Sequential substitutions in an 89-residue minibinder against an archaeal MBL-fold metallo-hydrolase

The target was an MBL-fold metallo-hydrolase from Archaea, and the chain used may be one domain of the full protein. Every structure and every outcome described here was computed, and none was measured.

Target sequence: MINQIKSNIWQLCFHSFGSCVYVLKINNKIILIDASSKTAQKELLNDLNKLKINPKKVNVIILTHNHYDHIENIHLFTNAKIYSPENLNESSNIKEIPELKIISAPGHSQESKCYLYKNILFSGDVLFHNGIGRTDLPGSSELQMKKSLKKLQKINYDILCPGHV

Starting binder sequence: QPPSPAERRFLRLLREYARALEHPERLTPEQVRRLMRRLGGAFMDFVRDAYERGDVDEAYLSEQGREFENVMGQLGFVLILKLDELERQ

This is the structural model for those sequences.
Amino acid sequence: MINQIKSNIWQLCFHSFGSCVYVLKINNKIILIDASSKTAQKELLNDLNKLKINPKKVNVIILTHNHYDHIENIHLFTNAKIYSPENLNESSNIKEIPELKIISAPGHSQESKCYLYKNILFSGDVLFHNGIGRTDLPGSSELQMKKSLKKLQKINYDILCPGHV
Amino acid sequence: QPPSPAERRFLRLLREYARALEHPERLTPEQVRRLMRRLGGAFMDFVRDAYERGDVDEAYLSEQGREFENVMGQLGFVLILKLDELERQ
Repeated sequence: MINQIKSNIWQLCFHSFGSCVYVLKINNKIILIDASSKTAQKELLNDLNKLKINPKKVNVIILTHNHYDHIENIHLFTNAKIYSPENLNESSNIKEIPELKIISAPGHSQESKCYLYKNILFSGDVLFHNGIGRTDLPGSSELQMKKSLKKLQKINYDILCPGHV
Repeated sequence: QPPSPAERRFLRLLREYARALEHPERLTPEQVRRLMRRLGGAFMDFVRDAYERGDVDEAYLSEQGREFENVMGQLGFVLILKLDELERQ
């Protein structure tokens, strides 16, 4: 299912289990946030086709964290530069979208990042509309999540774009 | 086909814990952790049973997985709020 968030931003959500994928057309670049799971691959490609997006024309993929259901389709985007969350910090600059702020938010995973574009927060699996990401998995931490959520409370955003809906 | 014992237990706990979330003030942090452990284990058993029987409905598993994650996310949020409350006492 394709939900238009802004004139240049779409949320792709799937019937099959897998993260949402966000499509941003900014600065003459096609940017994805997350890449979902293999089980959602057919739906992802179908939705991109409806948006008239050739996977070979995707310029950038920005990942929120490295769980399988967010990263399994990155290989379809053979011309995309991949920004992996373990290689980013809050001082990092994503060249193709320098307006995007990077927020370190460990808890669900150690490398978890949220990304802020204007008033839109791409929260991955840190924060959902009705809850938070799991902290009972290997590599997760309740204490880190509590700290990260307090940090996010201070961030000024109006629109939440989570990794799952 | 009728649901297996593993599926019945998962669906029962999912329903029971969603109802518990209507009154989160009645729960201690340890009770919330216990609910999360029990629901997590029940979901794992349900999924394992489905694959072992060779009776995998991927659409159904995806729907139940989303409901599972929704309830777990709410329990997790309640836990964080309760831990924060204890720090301030």

The starting design was a helical minibinder that met the target mainly through its third helix. At one end of that helix, binder Ser62 and Arg66 hydrogen-bonded to the backbone of target Phe17 and His15. In the middle, binder Phe68 and Met72 lay against target Arg134, the backbone of binder Gly73 hydrogen-bonded to that of target Ile132, and binder Phe77 covered Ile132. At the far end, binder Leu79 and Ile80 packed on the target helix carrying Glu142, Lys146 and Leu149, while binder Asp84 and Glu87 formed salt bridges with target Lys150 and Lys146. From the second helix, binder Arg33 paired with target Glu142. Each candidate below was compared with the parent sequence, meaning the best design up to that point.

The first candidate carried p.Phe77Lys + p.Leu79Val + p.Glu87Arg. In the parent sequence, Phe77 packed on target Ile132, Leu79 on target Glu142, and Glu87 was salt-bridged to target Lys146. Checked in silico, the triple substitution looked like a marked binder downgrade, and the parent sequence was retained. The model gave no dependable placement for the new side chains. Arginine at position 87 would probably repel Lys146, although the three effects cannot be separated.

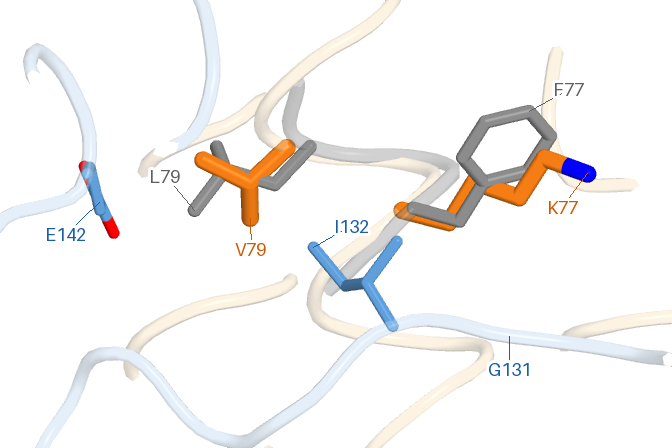
Close-up of p.Phe77Lys and p.Leu79Val near target Gly131, Ile132 and Glu142, with the old side chains gray, the new ones orange and the target blue. Here and below, any dashes link polar atoms that lie close in one sampled model; some don't hold up in repeat predictions, and the text doesn't count them.

The next candidate combined p.Arg33Gly + p.Gln74Asp + p.Asp84Ser. Arg33 and Asp84 held salt bridges with target Glu142 and Lys150, and Gln74 made only slight contact with Asn130 and Gly131. It seems that this set, when placed in the parent sequence, is strongly unfavorable to predicted binding; it was not carried forward. The interface was not modelled with confidence. Glycine and serine carry no charge, so the loss of both ion pairs is a plausible contributor.

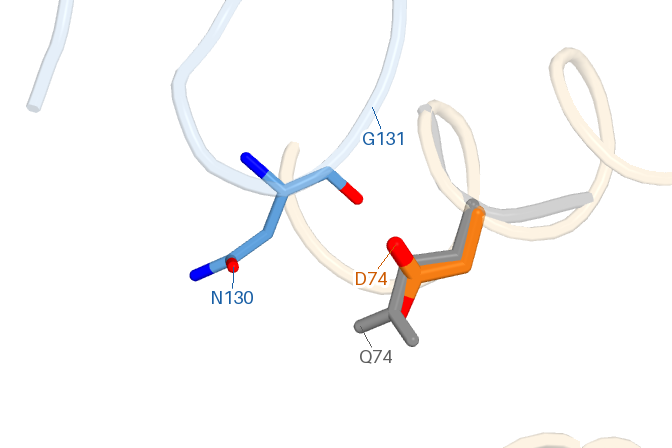
Close-up of p.Gln74Asp near target Asn130 and Gly131, with the variant laid onto the earlier design's pose.

Two glycines were then replaced, p.Gly40Asn + p.Gly73Ser. Gly40 had no steady target contact, and Gly73 contributed its backbone hydrogen bond to Ile132. Effect on predicted affinity: beneficial, and this candidate became the new parent sequence. Asn40 hydrogen-bonded to target Arg134, while Ser73 kept the backbone bond and packed on Phe128 and Gly131. The added side-chain contacts probably helped, in a proportion the pair does not reveal.

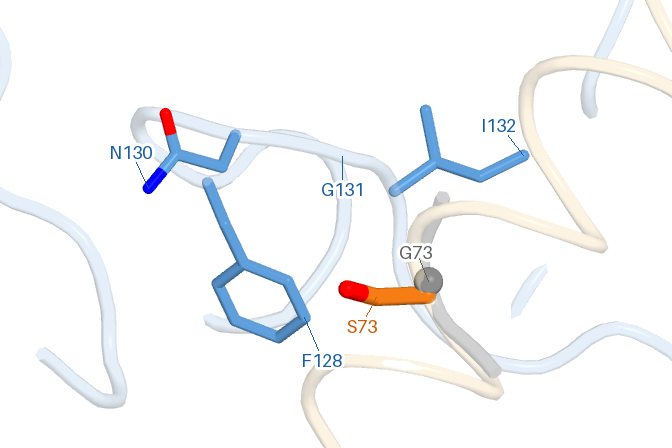
Close-up of p.Gly73Ser near target Phe128, Asn130, Gly131 and Ile132.

The following candidate carried p.Asn70Tyr + p.Met72Leu. Asn70 had no steady contact, and Met72 packed on target Arg134. LOG variant=p.Asn70Tyr + p.Met72Leu outcome: binder predicted to be much looser than the parent sequence, which stayed in place. Tyr70 now packed on Asn130, and Leu72 still lay against Arg134. These contacts do not explain so large a loss.

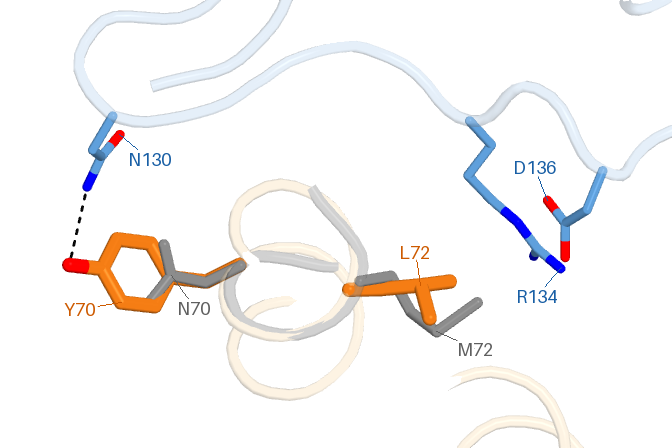
Close-up of p.Met72Leu and p.Asn70Tyr near target Asn130, Arg134 and Asp136.

Next came p.Ser62His + p.Phe77Gln + p.Glu87Gln. In this parent sequence Ser62 lightly touched target His15, Ser16 and Phe17, Phe77 packed on Ile132, and Glu87 bridged both Lys146 and Lys150. Checked in silico, the combination looked like a severe binder downgrade and was set aside. No reliable pose emerged for the substituted residues. Glutamine is uncharged and could not replace the ion pairs of Glu87, which may account for part of the result.

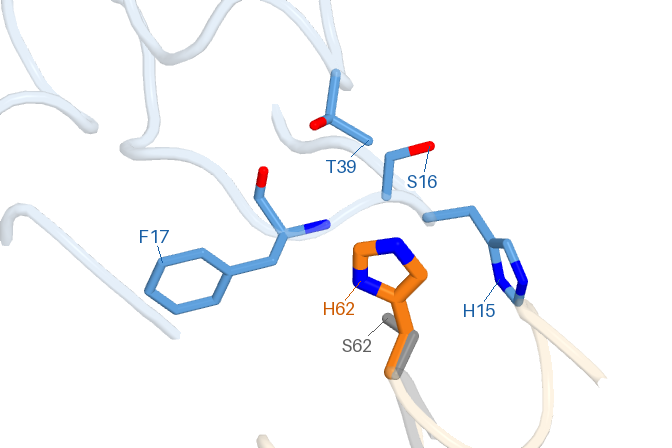
Close-up of p.Ser62His near target His15, Ser16, Phe17 and Thr39, with the variant laid onto the earlier design's pose.

A further candidate tested p.Arg33Lys + p.Met72Glu. Arg33 was paired with target Glu142, and Met72 packed on target Arg134. It seems that the pair, when placed in the parent sequence, is highly unfavorable to predicted binding, so neither substitution was kept. The interface again lacked a trustworthy pose. Lysine preserves the positive charge and glutamate could in principle attract Arg134, so charge alone does not account for the loss.

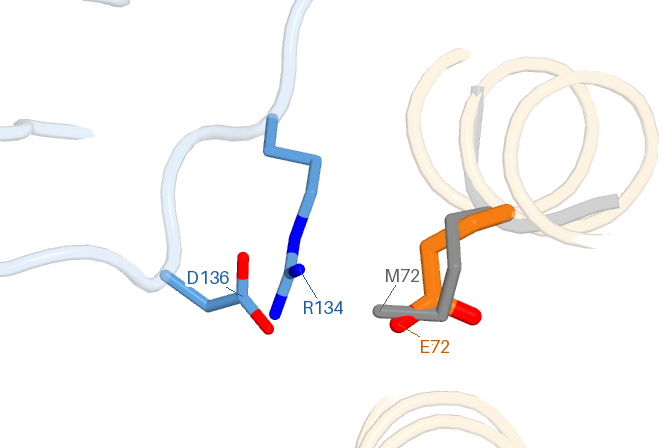
Close-up of p.Met72Glu near target Arg134 and Asp136.

The candidate after that held p.Asn40His + p.Phe68His + p.Ile80Met. Asn40 hydrogen-bonded to target Arg134, Phe68 packed on the same arginine, and Ile80 packed on Glu142, Met145, Lys146 and Leu149. Effect on predicted affinity: detrimental, and the parent sequence stood. His40 kept its hydrogen bond and added packing on Arg134, and Met80 touched the same four residues as before, but His68 made only faint contact. That weakened packing is a possible cause.

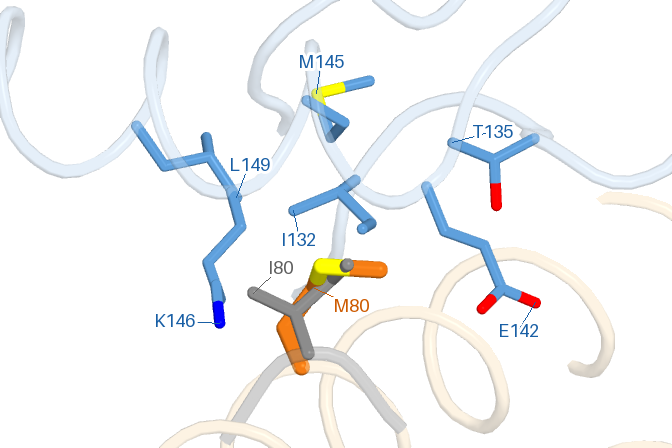
Close-up of p.Ile80Met near target Ile132, Thr135, Glu142, Met145, Lys146 and Leu149.

The same methionine then reappeared in p.Arg66Tyr + p.Phe77Leu + p.Ile80Met. Arg66 packed on target His15 and hydrogen-bonded to the backbone of Phe14 and His15, Phe77 covered Ile132, and Ile80 held its four contacts. LOG variant=p.Arg66Tyr + p.Phe77Leu + p.Ile80Met outcome: binder predicted to be tighter than the parent sequence, which it replaced. Tyr66 hydrogen-bonded to the backbone of Phe14, Ser16 and Gly18 and packed on Ser16 and Phe17. Leu77 touched Gly131 and Ile132; Met80 gained Ile132 and lost Met145. Binder Ser62 and Glu69 now packed on Phe17 and Gln74 on Asn130, while Leu79 lost Glu142. Tyrosine's pairing of an aromatic ring with a polar hydroxyl probably suited the Phe17 loop, though its share is not isolated.

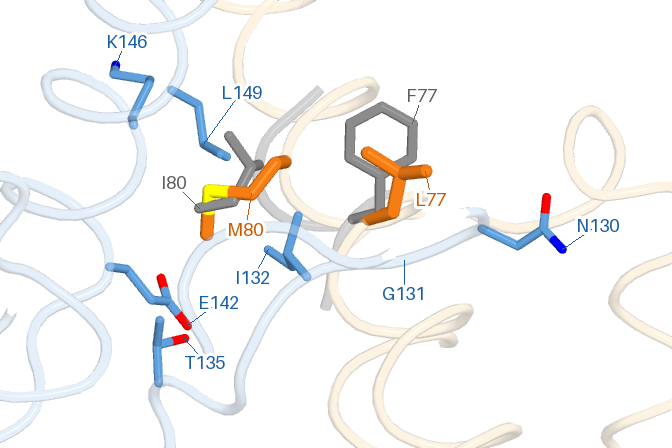
Close-up of p.Ile80Met and p.Phe77Leu near target Asn130, Gly131, Ile132, Thr135, Glu142, Lys146 and Leu149.

The next candidate carried p.Tyr66Phe + p.Leu83Lys + p.Glu87Lys. Tyr66 held the loop contacts just described, Leu83 grazed target Glu142, and Glu87 bridged Lys146 and Lys150. Checked in silico, this looked like a steep binder downgrade, and the parent sequence was left unchanged. No new contact could be placed confidently. Lysine at position 87 would put like charges together, a likely contributor.

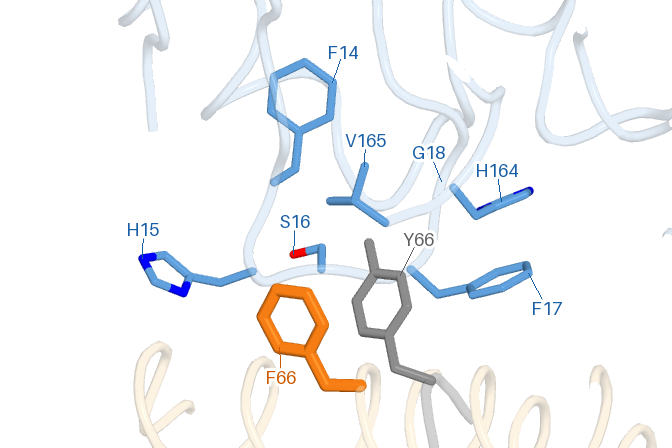
Close-up of p.Tyr66Phe near target Phe14, His15, Ser16, Phe17, Gly18, His164 and Val165.

Another candidate combined p.Phe68Met + p.Ser73Asp + p.Gln74Tyr. Phe68 made slight contact with target Arg134, Ser73 packed on Phe128 and Gly131 beside its backbone bond to Ile132, and Gln74 packed on Asn130. It seems that this trio, when placed in the parent sequence, is very unfavorable to predicted binding, and it was dropped. With no dependable pose, the contacts give no basis for choosing a cause.

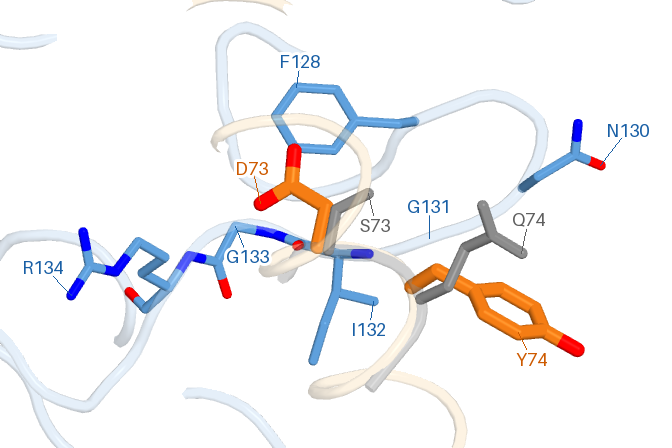
Close-up of p.Ser73Asp and p.Gln74Tyr near target Phe128, Asn130, Gly131, Ile132, Gly133 and Arg134, with the variant laid onto the earlier design's pose.

Then came p.Gly65Ala + p.Phe68Leu + p.Glu87Ile. Gly65 grazed target Phe17, Phe68 grazed Arg134, and Glu87 bridged the two lysines. Effect on predicted affinity: strongly detrimental, with no change to the parent sequence. Ala65 packed on Phe17 and Leu68 still made slight contact, but Ile87 had no steady partner. Elsewhere, binder Met36, Leu79 and Asp84 gained contacts with Asp136, Glu142 and Lys146, and Gln74 lost Asn130. Isoleucine cannot form salt bridges, which probably mattered.

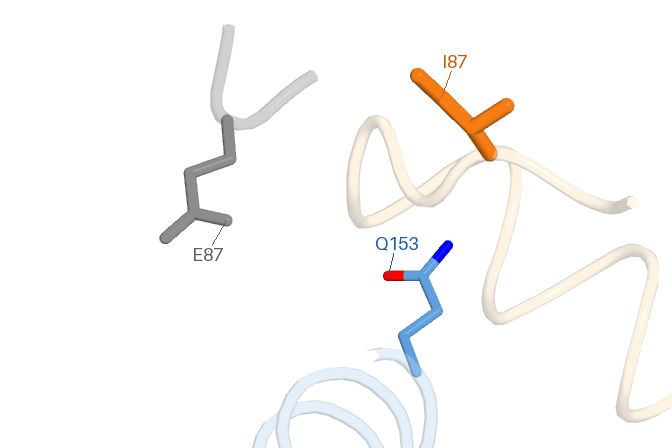
Close-up of p.Glu87Ile near target Gln153, with the old binder laid onto the new pose.

Alanine at position 65 returned in p.Met36Gln + p.Met44Glu + p.Gly65Ala. Neither methionine had a steady target contact, and Gly65 only brushed Phe17. LOG variant=p.Met36Gln + p.Met44Glu + p.Gly65Ala outcome: binder predicted to be tighter than the parent sequence, and all three substitutions were carried forward. Ala65 packed on Phe17, Gln36 lightly touched Asp136, and Glu44 remained without a steady contact. Leu79 regained Glu142, whereas Gln74 lost Asn130 and Leu77 lost Ile132. The extra methyl group on Phe17 may have helped.

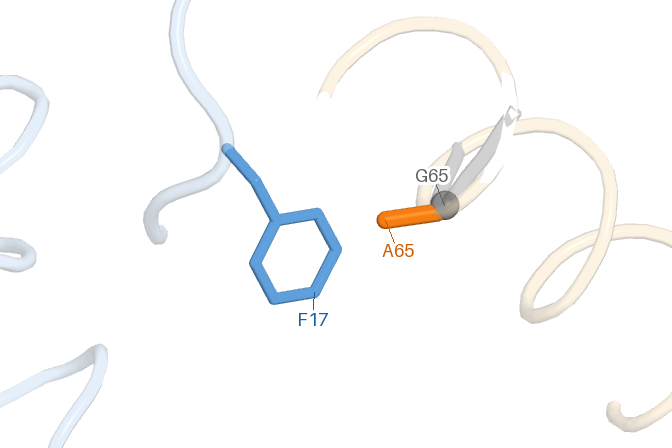
Close-up of p.Gly65Ala near target Phe17.

The next candidate tested p.Gln36Arg + p.Met72Asp + p.Met80Leu. Gln36 grazed target Asp136, Met72 packed on Arg134, and Met80 packed on Ile132, Glu142, Lys146 and Leu149. Checked in silico, it looked like a pronounced binder downgrade, and the parent sequence was kept. Arg36 hydrogen-bonded to Thr135 and Asp72 still touched Arg134, but Leu80 retained only Lys146, and binder Glu69 lost its salt bridge with Arg134. These lost contacts plausibly outweighed the gain.

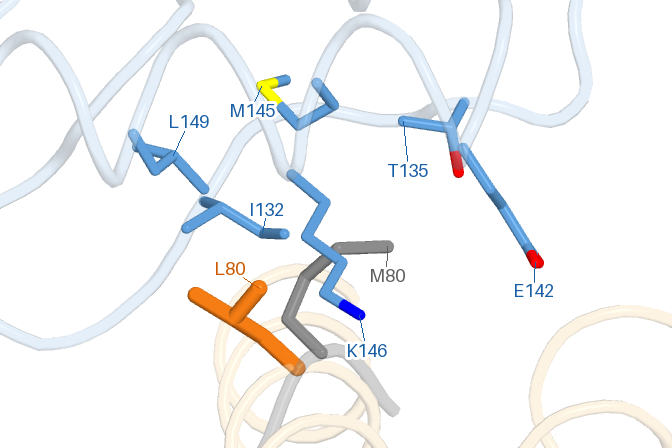
Close-up of p.Met80Leu near target Ile132, Thr135, Glu142, Met145, Lys146 and Leu149.

There followed p.Ser62Val + p.Leu77Val + p.Leu79Lys. Ser62 packed on target Ser16 and Phe17 and hydrogen-bonded to the backbone of Phe17, Leu77 packed on Gly131, and Leu79 on Glu142. It seems that this set, when placed in the parent sequence, is unfavorable to predicted binding, and it was not adopted. Val77 regained Ile132 and Lys79 added a salt bridge with Glu142, yet Val62 made only slight contact with His15 and Phe17. Valine's side chain cannot hydrogen-bond, a likely cost at this loop.

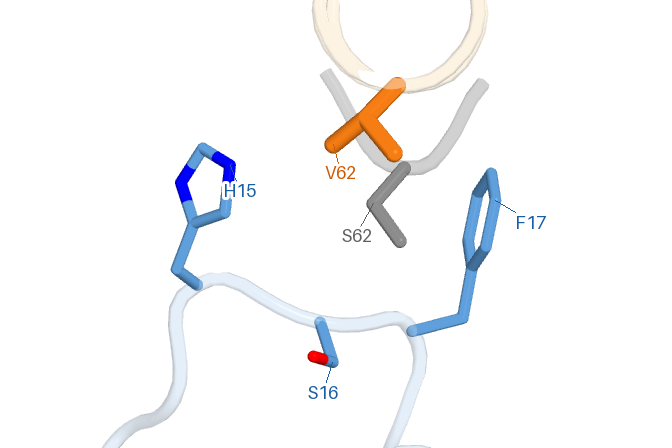
Close-up of p.Ser62Val near target His15, Ser16 and Phe17.

The next candidate was p.Tyr66Met + p.Ser73Asp + p.Leu83Ile. Tyr66 held the backbone of Phe14, Ser16 and Gly18 and packed on Ser16 and Phe17, Ser73 packed on Phe128 and Gly131 with its backbone bond to Ile132, and Leu83 grazed Glu142. Effect on predicted affinity: detrimental, so the parent sequence remained. Met66 packed only on Phe17, and binder Ser62 lost its packing on Ser16 and Phe17. Asp73 kept the backbone bond and Phe128, exchanging Gly131 for Ile132; Ile83 made slight contacts, and Leu77 regained Ile132. Losing tyrosine's hydrogen bonds is a reasonable partial explanation.

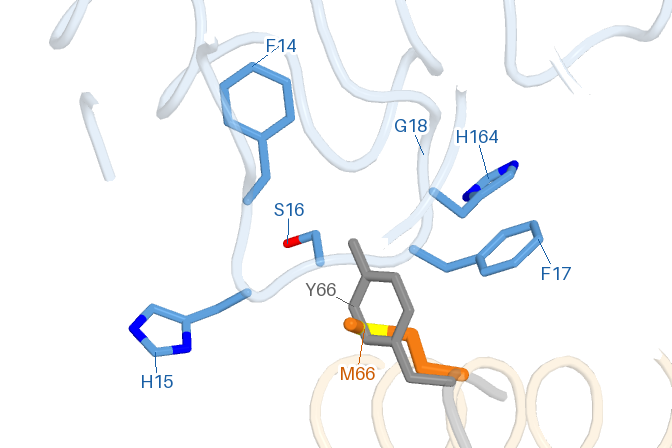
Close-up of p.Tyr66Met near target Phe14, His15, Ser16, Phe17, Gly18 and His164.

That was the last candidate. The best design overall was therefore the one that introduced p.Met36Gln + p.Met44Glu + p.Gly65Ala, on top of p.Gly40Asn, p.Arg66Tyr, p.Gly73Ser, p.Phe77Leu and p.Ile80Met. It was predicted to be a far better binder than the starting design.

Final binder sequence: QPPSPAERRFLRLLREYARALEHPERLTPEQVRRLQRRLNGAFEDFVRDAYERGDVDEAYLSEQAYEFENVMSQLGLVLMLKLDELERQ

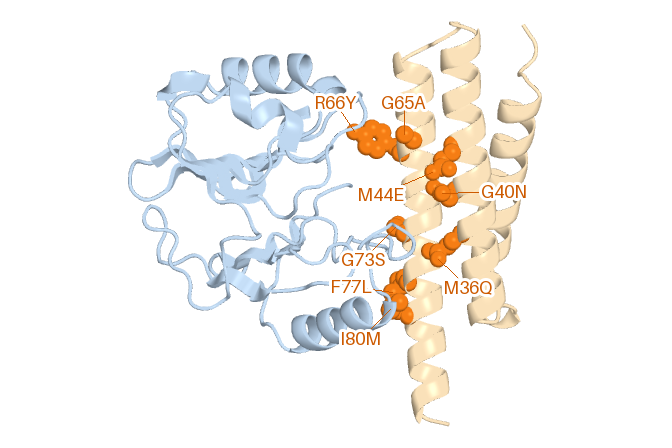
The whole final complex, with the target pale blue, the binder pale orange, and the side chains that differ from the start shown as orange spheres.

Taken together, the predictions favor a binder that meets three regions of this target. The loop around target Phe17 wants small or polar groups that can reach its backbone, with an aromatic ring beside them: Ser62, Ala65 and Tyr66 filled these roles, and candidates with histidine or valine at 62, or phenylalanine or methionine at 66, all fared worse. The middle, around target Phe128 to Arg134, favors Asn40, Phe68, Met72, a small Ser73 and an aliphatic Leu77. Every candidate that altered 68 or 72 lost ground, as did both with aspartate at 73 and those with lysine or glutamine at 77. The target helix from Glu142 to Lys150 favors Arg33 opposite its glutamate, acids at 84 and 87 opposite its lysines, and aliphatic side chains at 79 and 80. Methionine at 80 appeared in one weaker and one stronger candidate, so its own value is uncertain. The clearest warning concerns position 87, where arginine, glutamine, lysine and isoleucine each accompanied a large predicted loss. Because substitutions were always tested in groups, these remain preferences to examine singly.